The target is glutathione S-transferase U11 from Arabidopsis thaliana.

Target sequence: MGLMNRSKNDEYVKLLGAWPSPFVLRTRIALNLKNVAYEYLEEEDTLSSESVLNYNPVHKQIPILIHGNKPIRESLNIVMYVDETWLSGPPILPSDPFDRAVARFWDVYIDEHCFTSINGVAVAKGEENINAAIAKLEQCMALLEETFQECSKGRGFFGGENIGFIDIGFGSMLGPLTVLEKFTGVKFIHPENTPGLFHWADRFYAHEAVKPVMPDIEKLVQFARLKFNTSIFK

Starting minibinder: GDDAERELAETAYDREMTRRTVERLEAWIAAADGAERDALEMLYDKWYPRYERYRDLYDRLRQ

Backbone model:
């Protein structure tokens, strides 16, 4: 028995996911940031029309990370697990407890407000309801622009010099946002209204951990047409 | 008319979302200490006035 620092993170890693899911994307980015090899398993029928309408229920099964036959659930919990388990590269969560608490708060806010607002636009019926949903989403973007200015402290990411917890939480929504922009004609991330987010999005998309796993926008557009029977996707 | 109904609905949404955020912060503050609690209290000081503004506006629009 050789003496060695054998880590439990040598165990097999599987990720159960669905290619259009922004929550699955969060986990793929976290694994990539840590250079963790994993087997990706695509779930069939996870994003049915009923599944999309309930996409963010408390009990959604996807993503699931399986590490040594132990399942870890909930996308942000999985990101934290990955950050704690594999120490390669920069940490995803800040070491400072104050900054860590702020980052966790914002990712919960993003799930409850930004994702809900995105879904609200996607399912809205009738021009007045669509416009009201757009206004809610724009309000969320304005708040996140303010948050970016405060958290980035003049650096490239919410996490400062490197992709952090808020970057992963919000950046996973860029695909859905782009789809909504194409169908509504509204720019939610705008060079004049949200200039921090606008330039941040370019940096996030270009990042080596993000680019290979970002879903193809034209495929997301086709997916949205098939899954939503609402005014904006006709 | 339609503008008044839309404004009431939008304000109701904003009141409810800010109320939920304040409730979460209160629960997290109660379970936290040290620098973590300081961060959550800073966030509370930002969010509670937002909630109060929407609550007060909502109450006026309902009359």
């Amino acid at each position: 028995m050789g003496l060695m620092n054998r880590s439990k993170n040598d165990e097999y890693v599987k990720l159960l996911g669905a290619w259009p899911s922004p929550f699955v994307l969060r986990t793929r980015i976290a694994l990539n940031l840590k250079n963790v090899a994993y087997e990706y398993l695509e779930e069939e029928d996870t994003l049915s029309s009923e599944s999309v309408l309930n996409y963010n229920p408390v009990h959604k099964q996807i993503p699931i990370l399986i590490h040594g036959n132990k399942p870890i659930r909930e996308s942000l919990n999985i990101v934290m697990y990955v950050d704690e388990t594999w120490l390669s590269g920069p940490p995803i969560l800040p070491s400072d407890p104050f900054d860590r608490a702020v980052a966790r708060f914002w990712d919960v806010y993003i799930d409850e407000h930004c994702f809900t607002s995105i879904n609200g636009v996607a399912v809205a019926k009738g021009e007045e309801n669509i416009n009201a949903a757009i206004a809610k989403l724009e309000q969320c973007m304005a708040l996140l622009e303010e948050t970016f200015q405060e958290c980035s402290k003049g650096r490239g990411f919410f996490g400062g010099e490197n992709i952090g917890f808020i970057d992963i939480g919000f950046g996973s929504m860029l695909g859905p946002l782009t789809v909504l922009e194409k169908f509504t004609g509204v720019k939610f991330i705008h060079p004049e209204n949200t200039p921090g987010l606008f330039h941040w999005a370019d940096r996030f998309y270009a990042h080596e951990a993000v680019k290979p796993v970002m879903p193809d926008i034209e495929k997301l557009v086709q997916f949205a047409r098939l899954k939503f029977n609402t005014s904006i996707f006709k | 008319g339609d503008d008044a109904e839309r404004e009431l609905a939008e304000t109701a949404y904003d009141r409810e979302m800010t109320r939920r955020t304040v409730e979460r912060l209160e629960a997290w503050i109660a379970a936290a200490d040290g620098a973590e609690r300081d961060a959550l209290e800073m966030l509370y000081d930002k969010w509670y006035p937002r909630y109060e503004r929407y609550r007060d506006l909502y109450d006026r629009l309902r009359q």

All structures, and all verdicts on whether a mutation helps binding, are computed rather than measured.

The first candidate, G1→S/D14→N/R20→F/A39→G, is predicted to diminish binding sharply. In the starting binder, A39 on helix 2 rests against target F98, D14 on helix 1 grazes target Q139, and G1 and R20 have no lasting partner. Glycine may weaken the helix, but the mutant cannot be placed reliably and no single cause stands out.

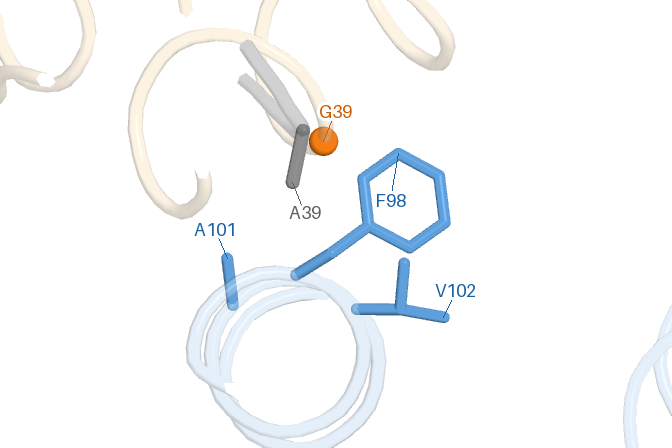
A39→G near target F98, A101 and V102, with the old side chain gray, the new one orange and target residues blue. Here and below, any dashes link polar atoms that lie close in one sampled model; the text goes by what most predictions agree on, which may be fewer bonds.

With A39→W/R50→L, predicted binding is also greatly reduced. Tryptophan may be too large for the space beside target F98, while leucine removes a positive charge at the edge of target L143 and E146. No dependable pose is available to test either idea.

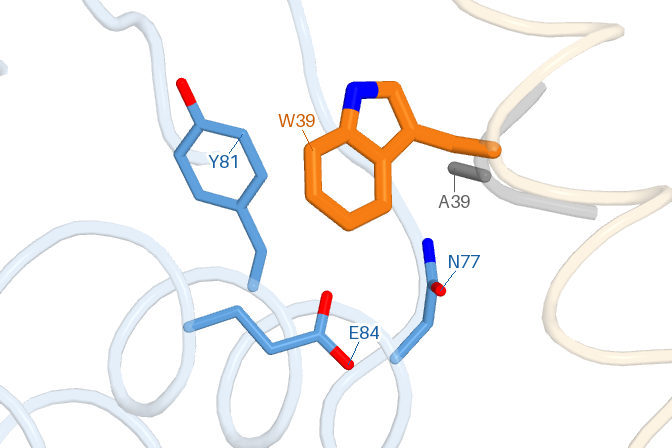
A39→W, with the old binder overlaid on the new pose, near target N77, Y81 and E84.

E10→L/D14→Q is predicted to boost binding greatly and becomes the working design. Both helix 1 acids only brushed the target. Now L10 lies against target A135, K136 and Q139, and Q14 meets Q139 with a hydrogen bond. Leucine plausibly suits the nonpolar parts of these side chains, and glutamine reaches farther than aspartate, though their contributions cannot be separated. Binder L43 also gains target V102.

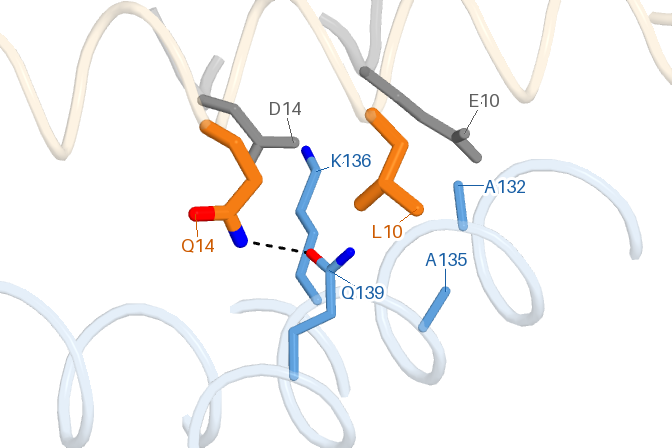
E10→L/D14→Q beside target A132, A135, K136 and Q139.

The modelled interface deteriorates badly with R24→N/L43→I, and the pose becomes uncertain. Binder R24 lay along target V108 and formed a salt bridge with E112, which a short, neutral asparagine cannot reproduce. Isoleucine branches closer to the backbone than L43 and may fit less well against target V102 and F105.

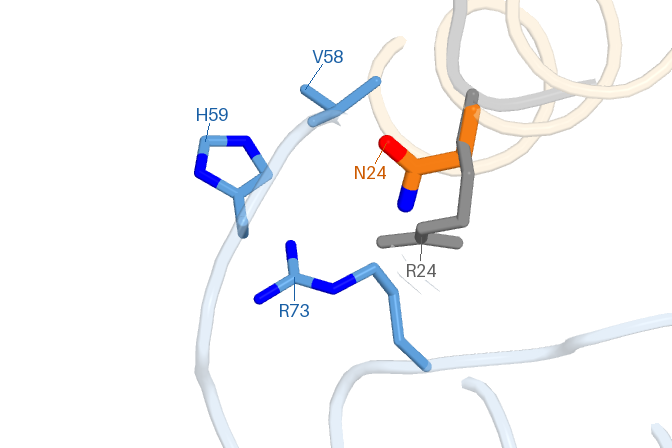
R24→N, with the old binder overlaid on the new pose, near target V58, H59 and R73.

Y13→A/M17→L/L25→Y/W47→I strongly reduces predicted binding. Binder Y13, M17 and L25 touched target K136, H113 and F105, respectively, while W47 covered target F105, W106, Y109 and L143. Losing the ring over that hydrophobic patch is a plausible cause, but it is not isolated, and the new placement is unreliable.

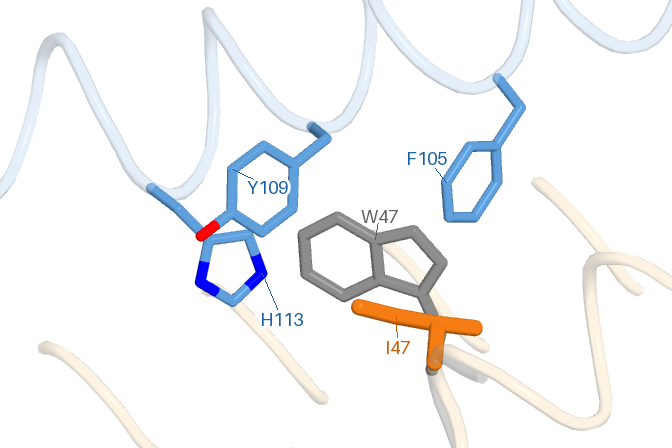
W47→I, with the old binder overlaid on the new pose, near target F105, Y109 and H113.

Predicted binding is improved by M17→V/D38→A, and both mutations join the working design. On helix 1, V17 keeps target H113 and adds Y109. On helix 2, A38 retains the contact with target F98. The gain may come from valine's compact fit, from removing a charge beside an aromatic ring, or from alanine's preference for helices.

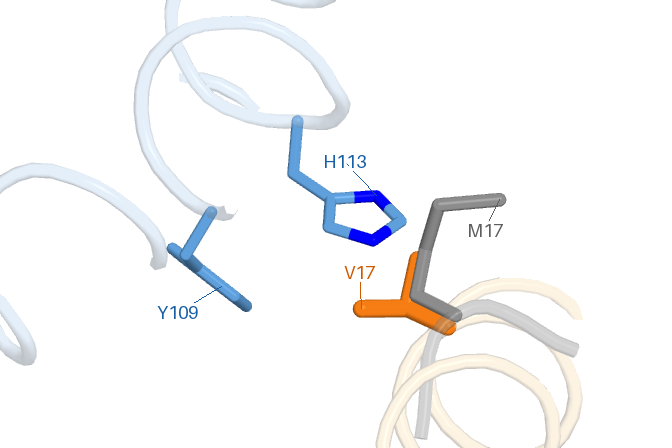
M17→V beside target Y109 and H113.

Y13→W/A35→G leaves predicted binding about the same and is not kept. The larger W13 holds target K136 and reaches C140, whereas G35 gives up most of alanine's contact with target F98. A gain and a loss may cancel, or both may matter little.

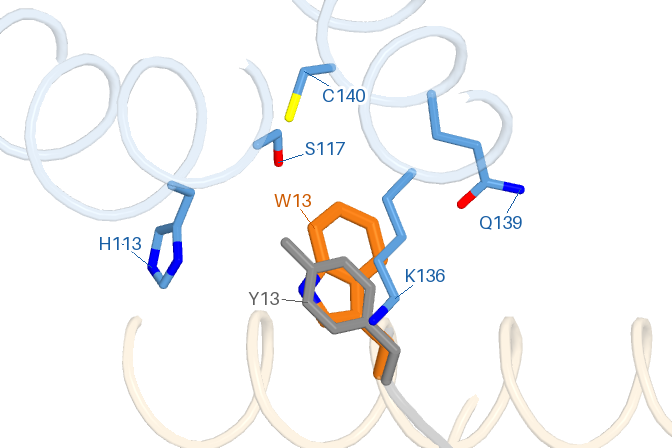
Y13→W among target H113, S117, K136, Q139 and C140.

G1→S/A32→S is predicted to diminish binding. Neither loop position has a steady target partner before or after, so local contacts do not explain the result. Elsewhere, binder L10 loses target A135, V17 loses target Y109, and D2 approaches the like-charged target E128, suggesting a shift in how the binder sits.

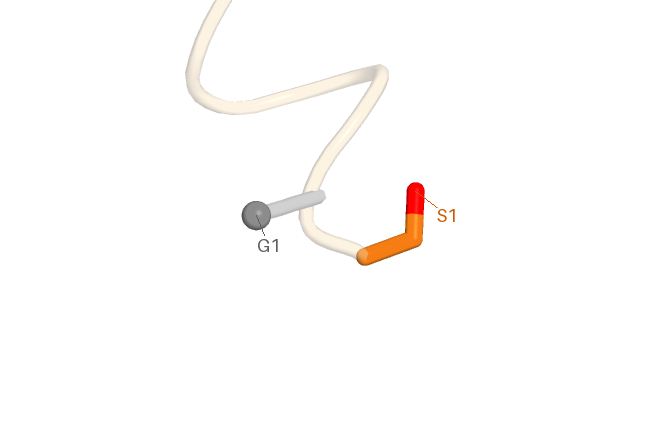
G1→S, with the old binder overlaid on the new pose and no target residue close enough to draw.

With Y13→W/W47→F, predicted binding is essentially unchanged, and the working design stands. Binder W13 touches target H113 as well as K136. F47 keeps tryptophan's contacts with target F105, W106, Y109 and L143, so a smaller aromatic ring appears sufficient for this patch.

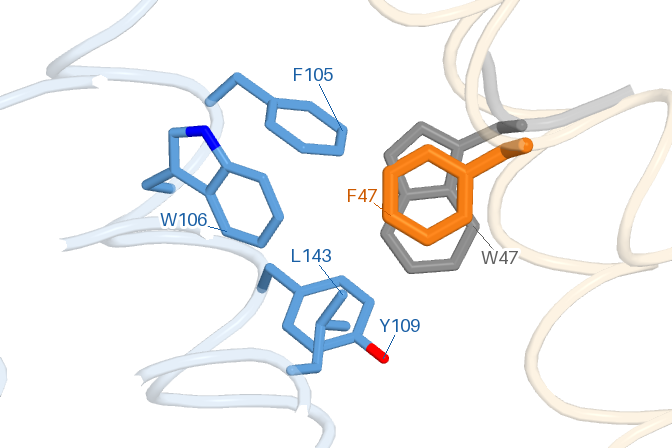
W47→F against target F105, W106, Y109 and L143.

Q14→Y/R20→E/L25→T/R50→L brings a large drop in predicted binding and leaves no trustworthy pose. In the working design, Q14 hydrogen-bonds to target Q139, L25 leans on target F105, and R50 pairs with target E146. The mutations put all of these at risk, and E20 may also be repelled by target E112.

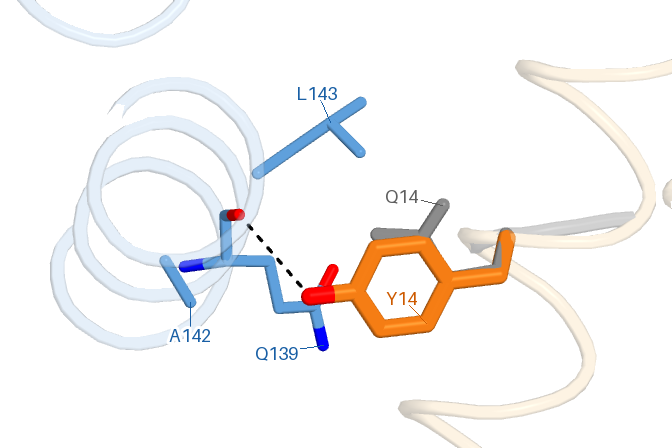
Q14→Y, with the old binder overlaid on the new pose, near target Q139, A142 and L143.

For M42→I/R50→Y, the modelled interface deteriorates severely, with no settled placement. Tyrosine cannot preserve the salt bridge from binder R50 to target E146, and isoleucine may follow the ring of target F98 less easily than flexible M42. Every candidate replacing R50 so far fares poorly, though always alongside other mutations.

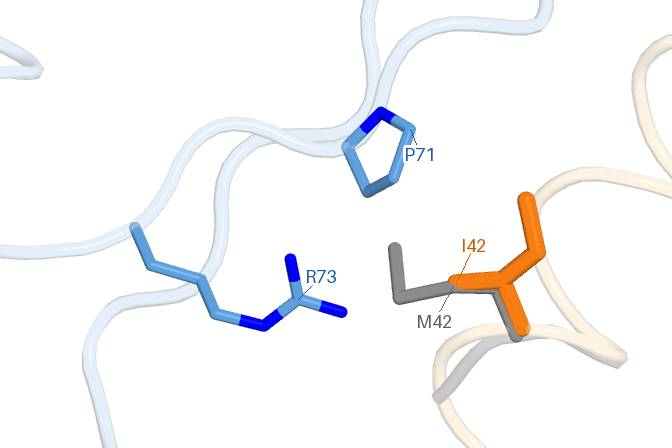
M42→I, with the old binder overlaid on the new pose, near target P71 and R73.

R6→D/T21→I/A39→G/W47→F is predicted to diminish binding greatly. Binder R6 formed a salt bridge with target E128, and D6 puts a like charge there instead. I21 spreads from target F105 to Y109 and H113, while binder V17 and F47 lose Y109 and G39 only skims target F98. Repulsion and crowding around Y109 are both plausible causes.

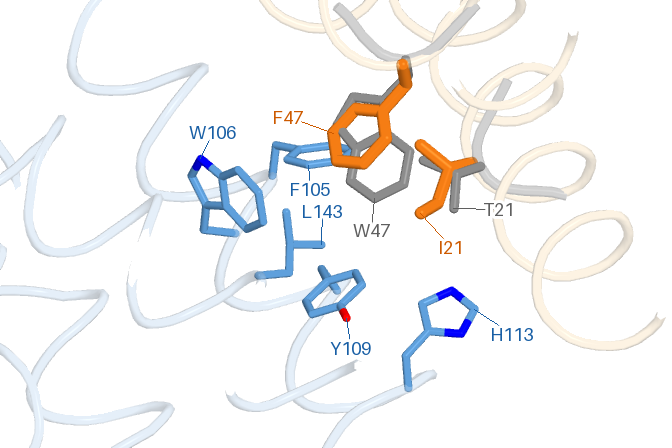
T21→I/W47→F beside target F105, W106, Y109, H113 and L143.

Predicted binding falls steeply with G1→Y/Y13→Q/W28→A/A35→V. Alanine removes the broad W28 ring that covered target F105 and V108. The mutations also alter the binder's partners for target K136 and F98, at positions 13 and 35, while G1 had none. Lost hydrophobic cover may matter, but the pose is too uncertain to tell.

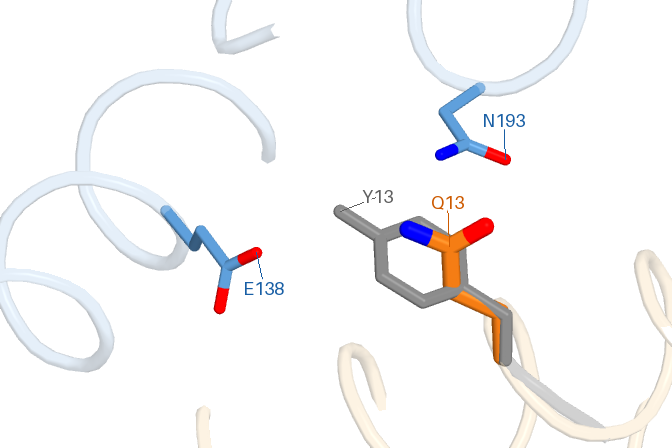
Y13→Q, with the old binder overlaid on the new pose, near target E138 and N193.

The modelled interface improves with Y13→W/A39→G/W47→F/R53→Y, which becomes the working design. W13 spans target K136, Q139 and C140, and F47 keeps the hydrophobic patch. G39 barely reaches the target, and position 53 still has no steady partner, yet binder T21, W28 and L40 gain target Y109, R104 and A101, respectively. Since Y13→W/W47→F alone was neutral, the benefit seems to need G39, Y53 or both, perhaps by letting the helices settle differently.

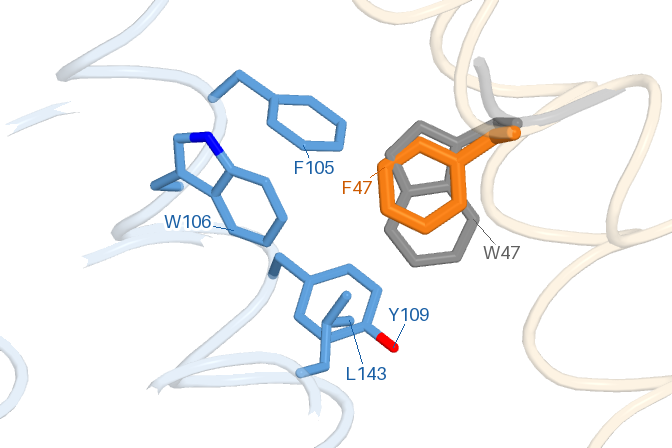
W47→F with target F105, W106, Y109 and L143.

T21→Y/A35→F greatly reduces predicted binding, and the binder has no reliable placement. Its small T21 sat against target F105 and Y109, and A35 against target P97. An aromatic ring at either site may be too bulky for the helices to lie close to the target.

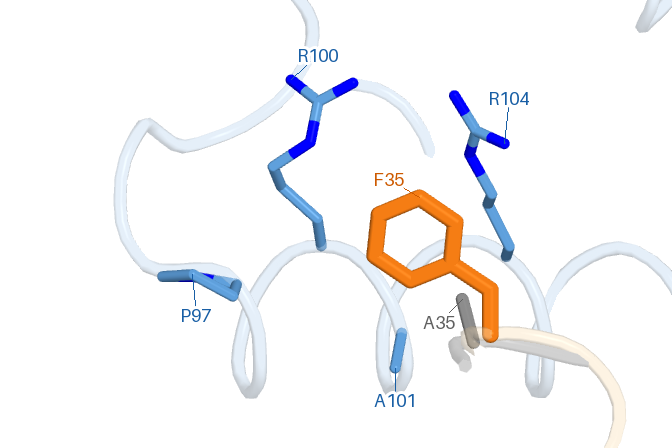
A35→F, with the old binder overlaid on the new pose, near target P97, R100, A101 and R104.

D2→S/Q14→E/L40→Y/R62→A makes little difference to predicted binding and is set aside. E14 still touches target Q139 but loses the hydrogen bond, and Y40 takes over leucine's contact with target A101. Binder positions 2 and 62 have no lasting contact either way. The hydrogen bond appears dispensable in this setting.

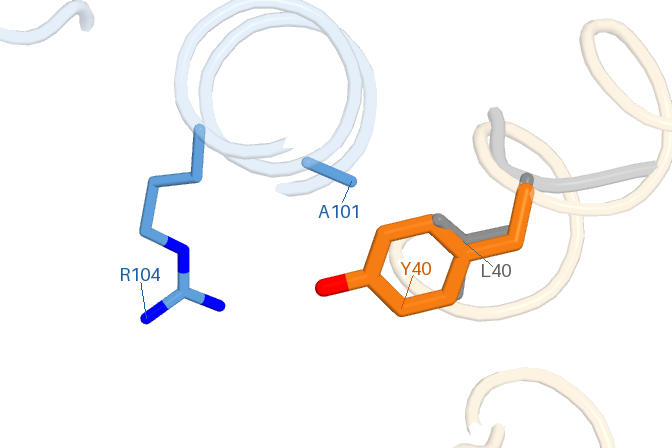
L40→Y beside target A101 and R104.

The related D2→S/Q14→E/A35→G/L40→Y also leaves predicted binding roughly unchanged and is not adopted. E14 and Y40 behave as before, S2 grazes target E128, and G35 loosens the contact with target P97. Glycine at binder position 35 again seems tolerated.

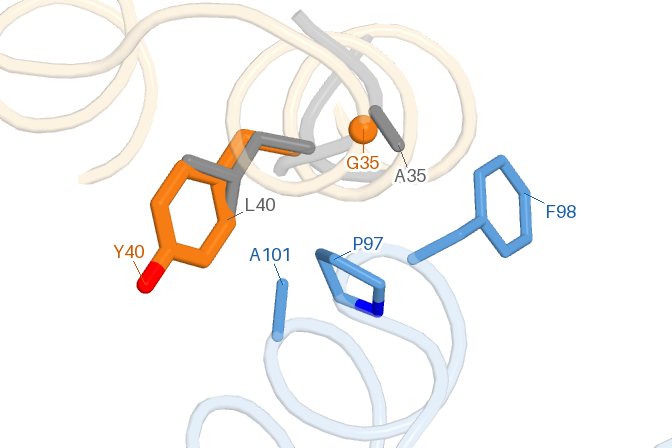
A35→G/L40→Y near target P97, F98 and A101.

With L10→Y/W13→D, predicted binding holds about level, so the working design stays. Y10 keeps target A135 and hydrogen-bonds to Q139, while binder Q14 loses its own bond to that residue. D13 trades tryptophan's broad contact for a salt bridge with target K136. Polar pairing may compensate for the lost packing.

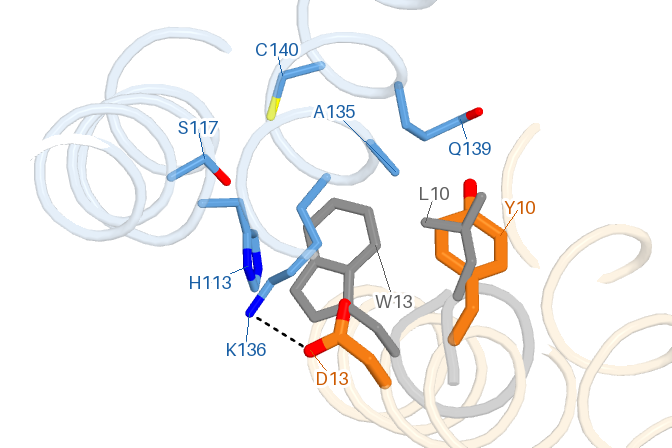
L10→Y/W13→D among target H113, S117, A135, K136, Q139 and C140.

The best design overall carries E10→L/Y13→W/D14→Q/M17→V/D38→A/A39→G/W47→F/R53→Y. Its interface is modelled with confidence, and its predicted binding is greatly improved over the start.

Final sequence: GDDAERELALTAWQREVTRRTVERLEAWIAAADGAERAGLEMLYDKFYPRYEYYRDLYDRLRQ

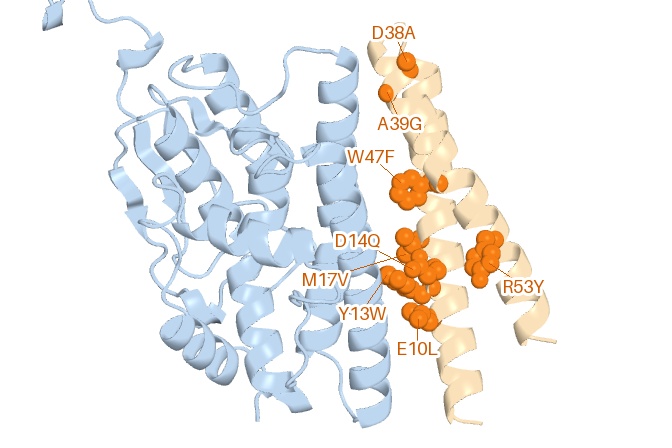
The final complex, with the target pale blue, the binder pale orange and side chains that differ from the start as orange spheres.

The predictions favor a binder that covers the target's hydrophobic surface around F105, W106, Y109 and L143. Tryptophan or phenylalanine serves at binder position 47, supported by L25, W28, L43 and the compact V17 and T21. Near target P97, F98 and A101, they favor small binder residues at 35, 38 and 39, alongside M42 and leucine or tyrosine at 40. Toward target A135, K136 and Q139, binder L10 with Q14 does much better than the original acids, and Y10 with D13 is a comparable alternative to L10 with W13.

They also favor keeping binder R24, K46 and R50 positive, opposite target E112, E146 and E150. The changes to avoid are bulky rings at binder positions 21, 35 or 39, loss of the rings at 28 or 47, removal of R24 or R50, and an acid at 6 facing target E128. Each of these warnings is an inference from candidates that carry several mutations at once.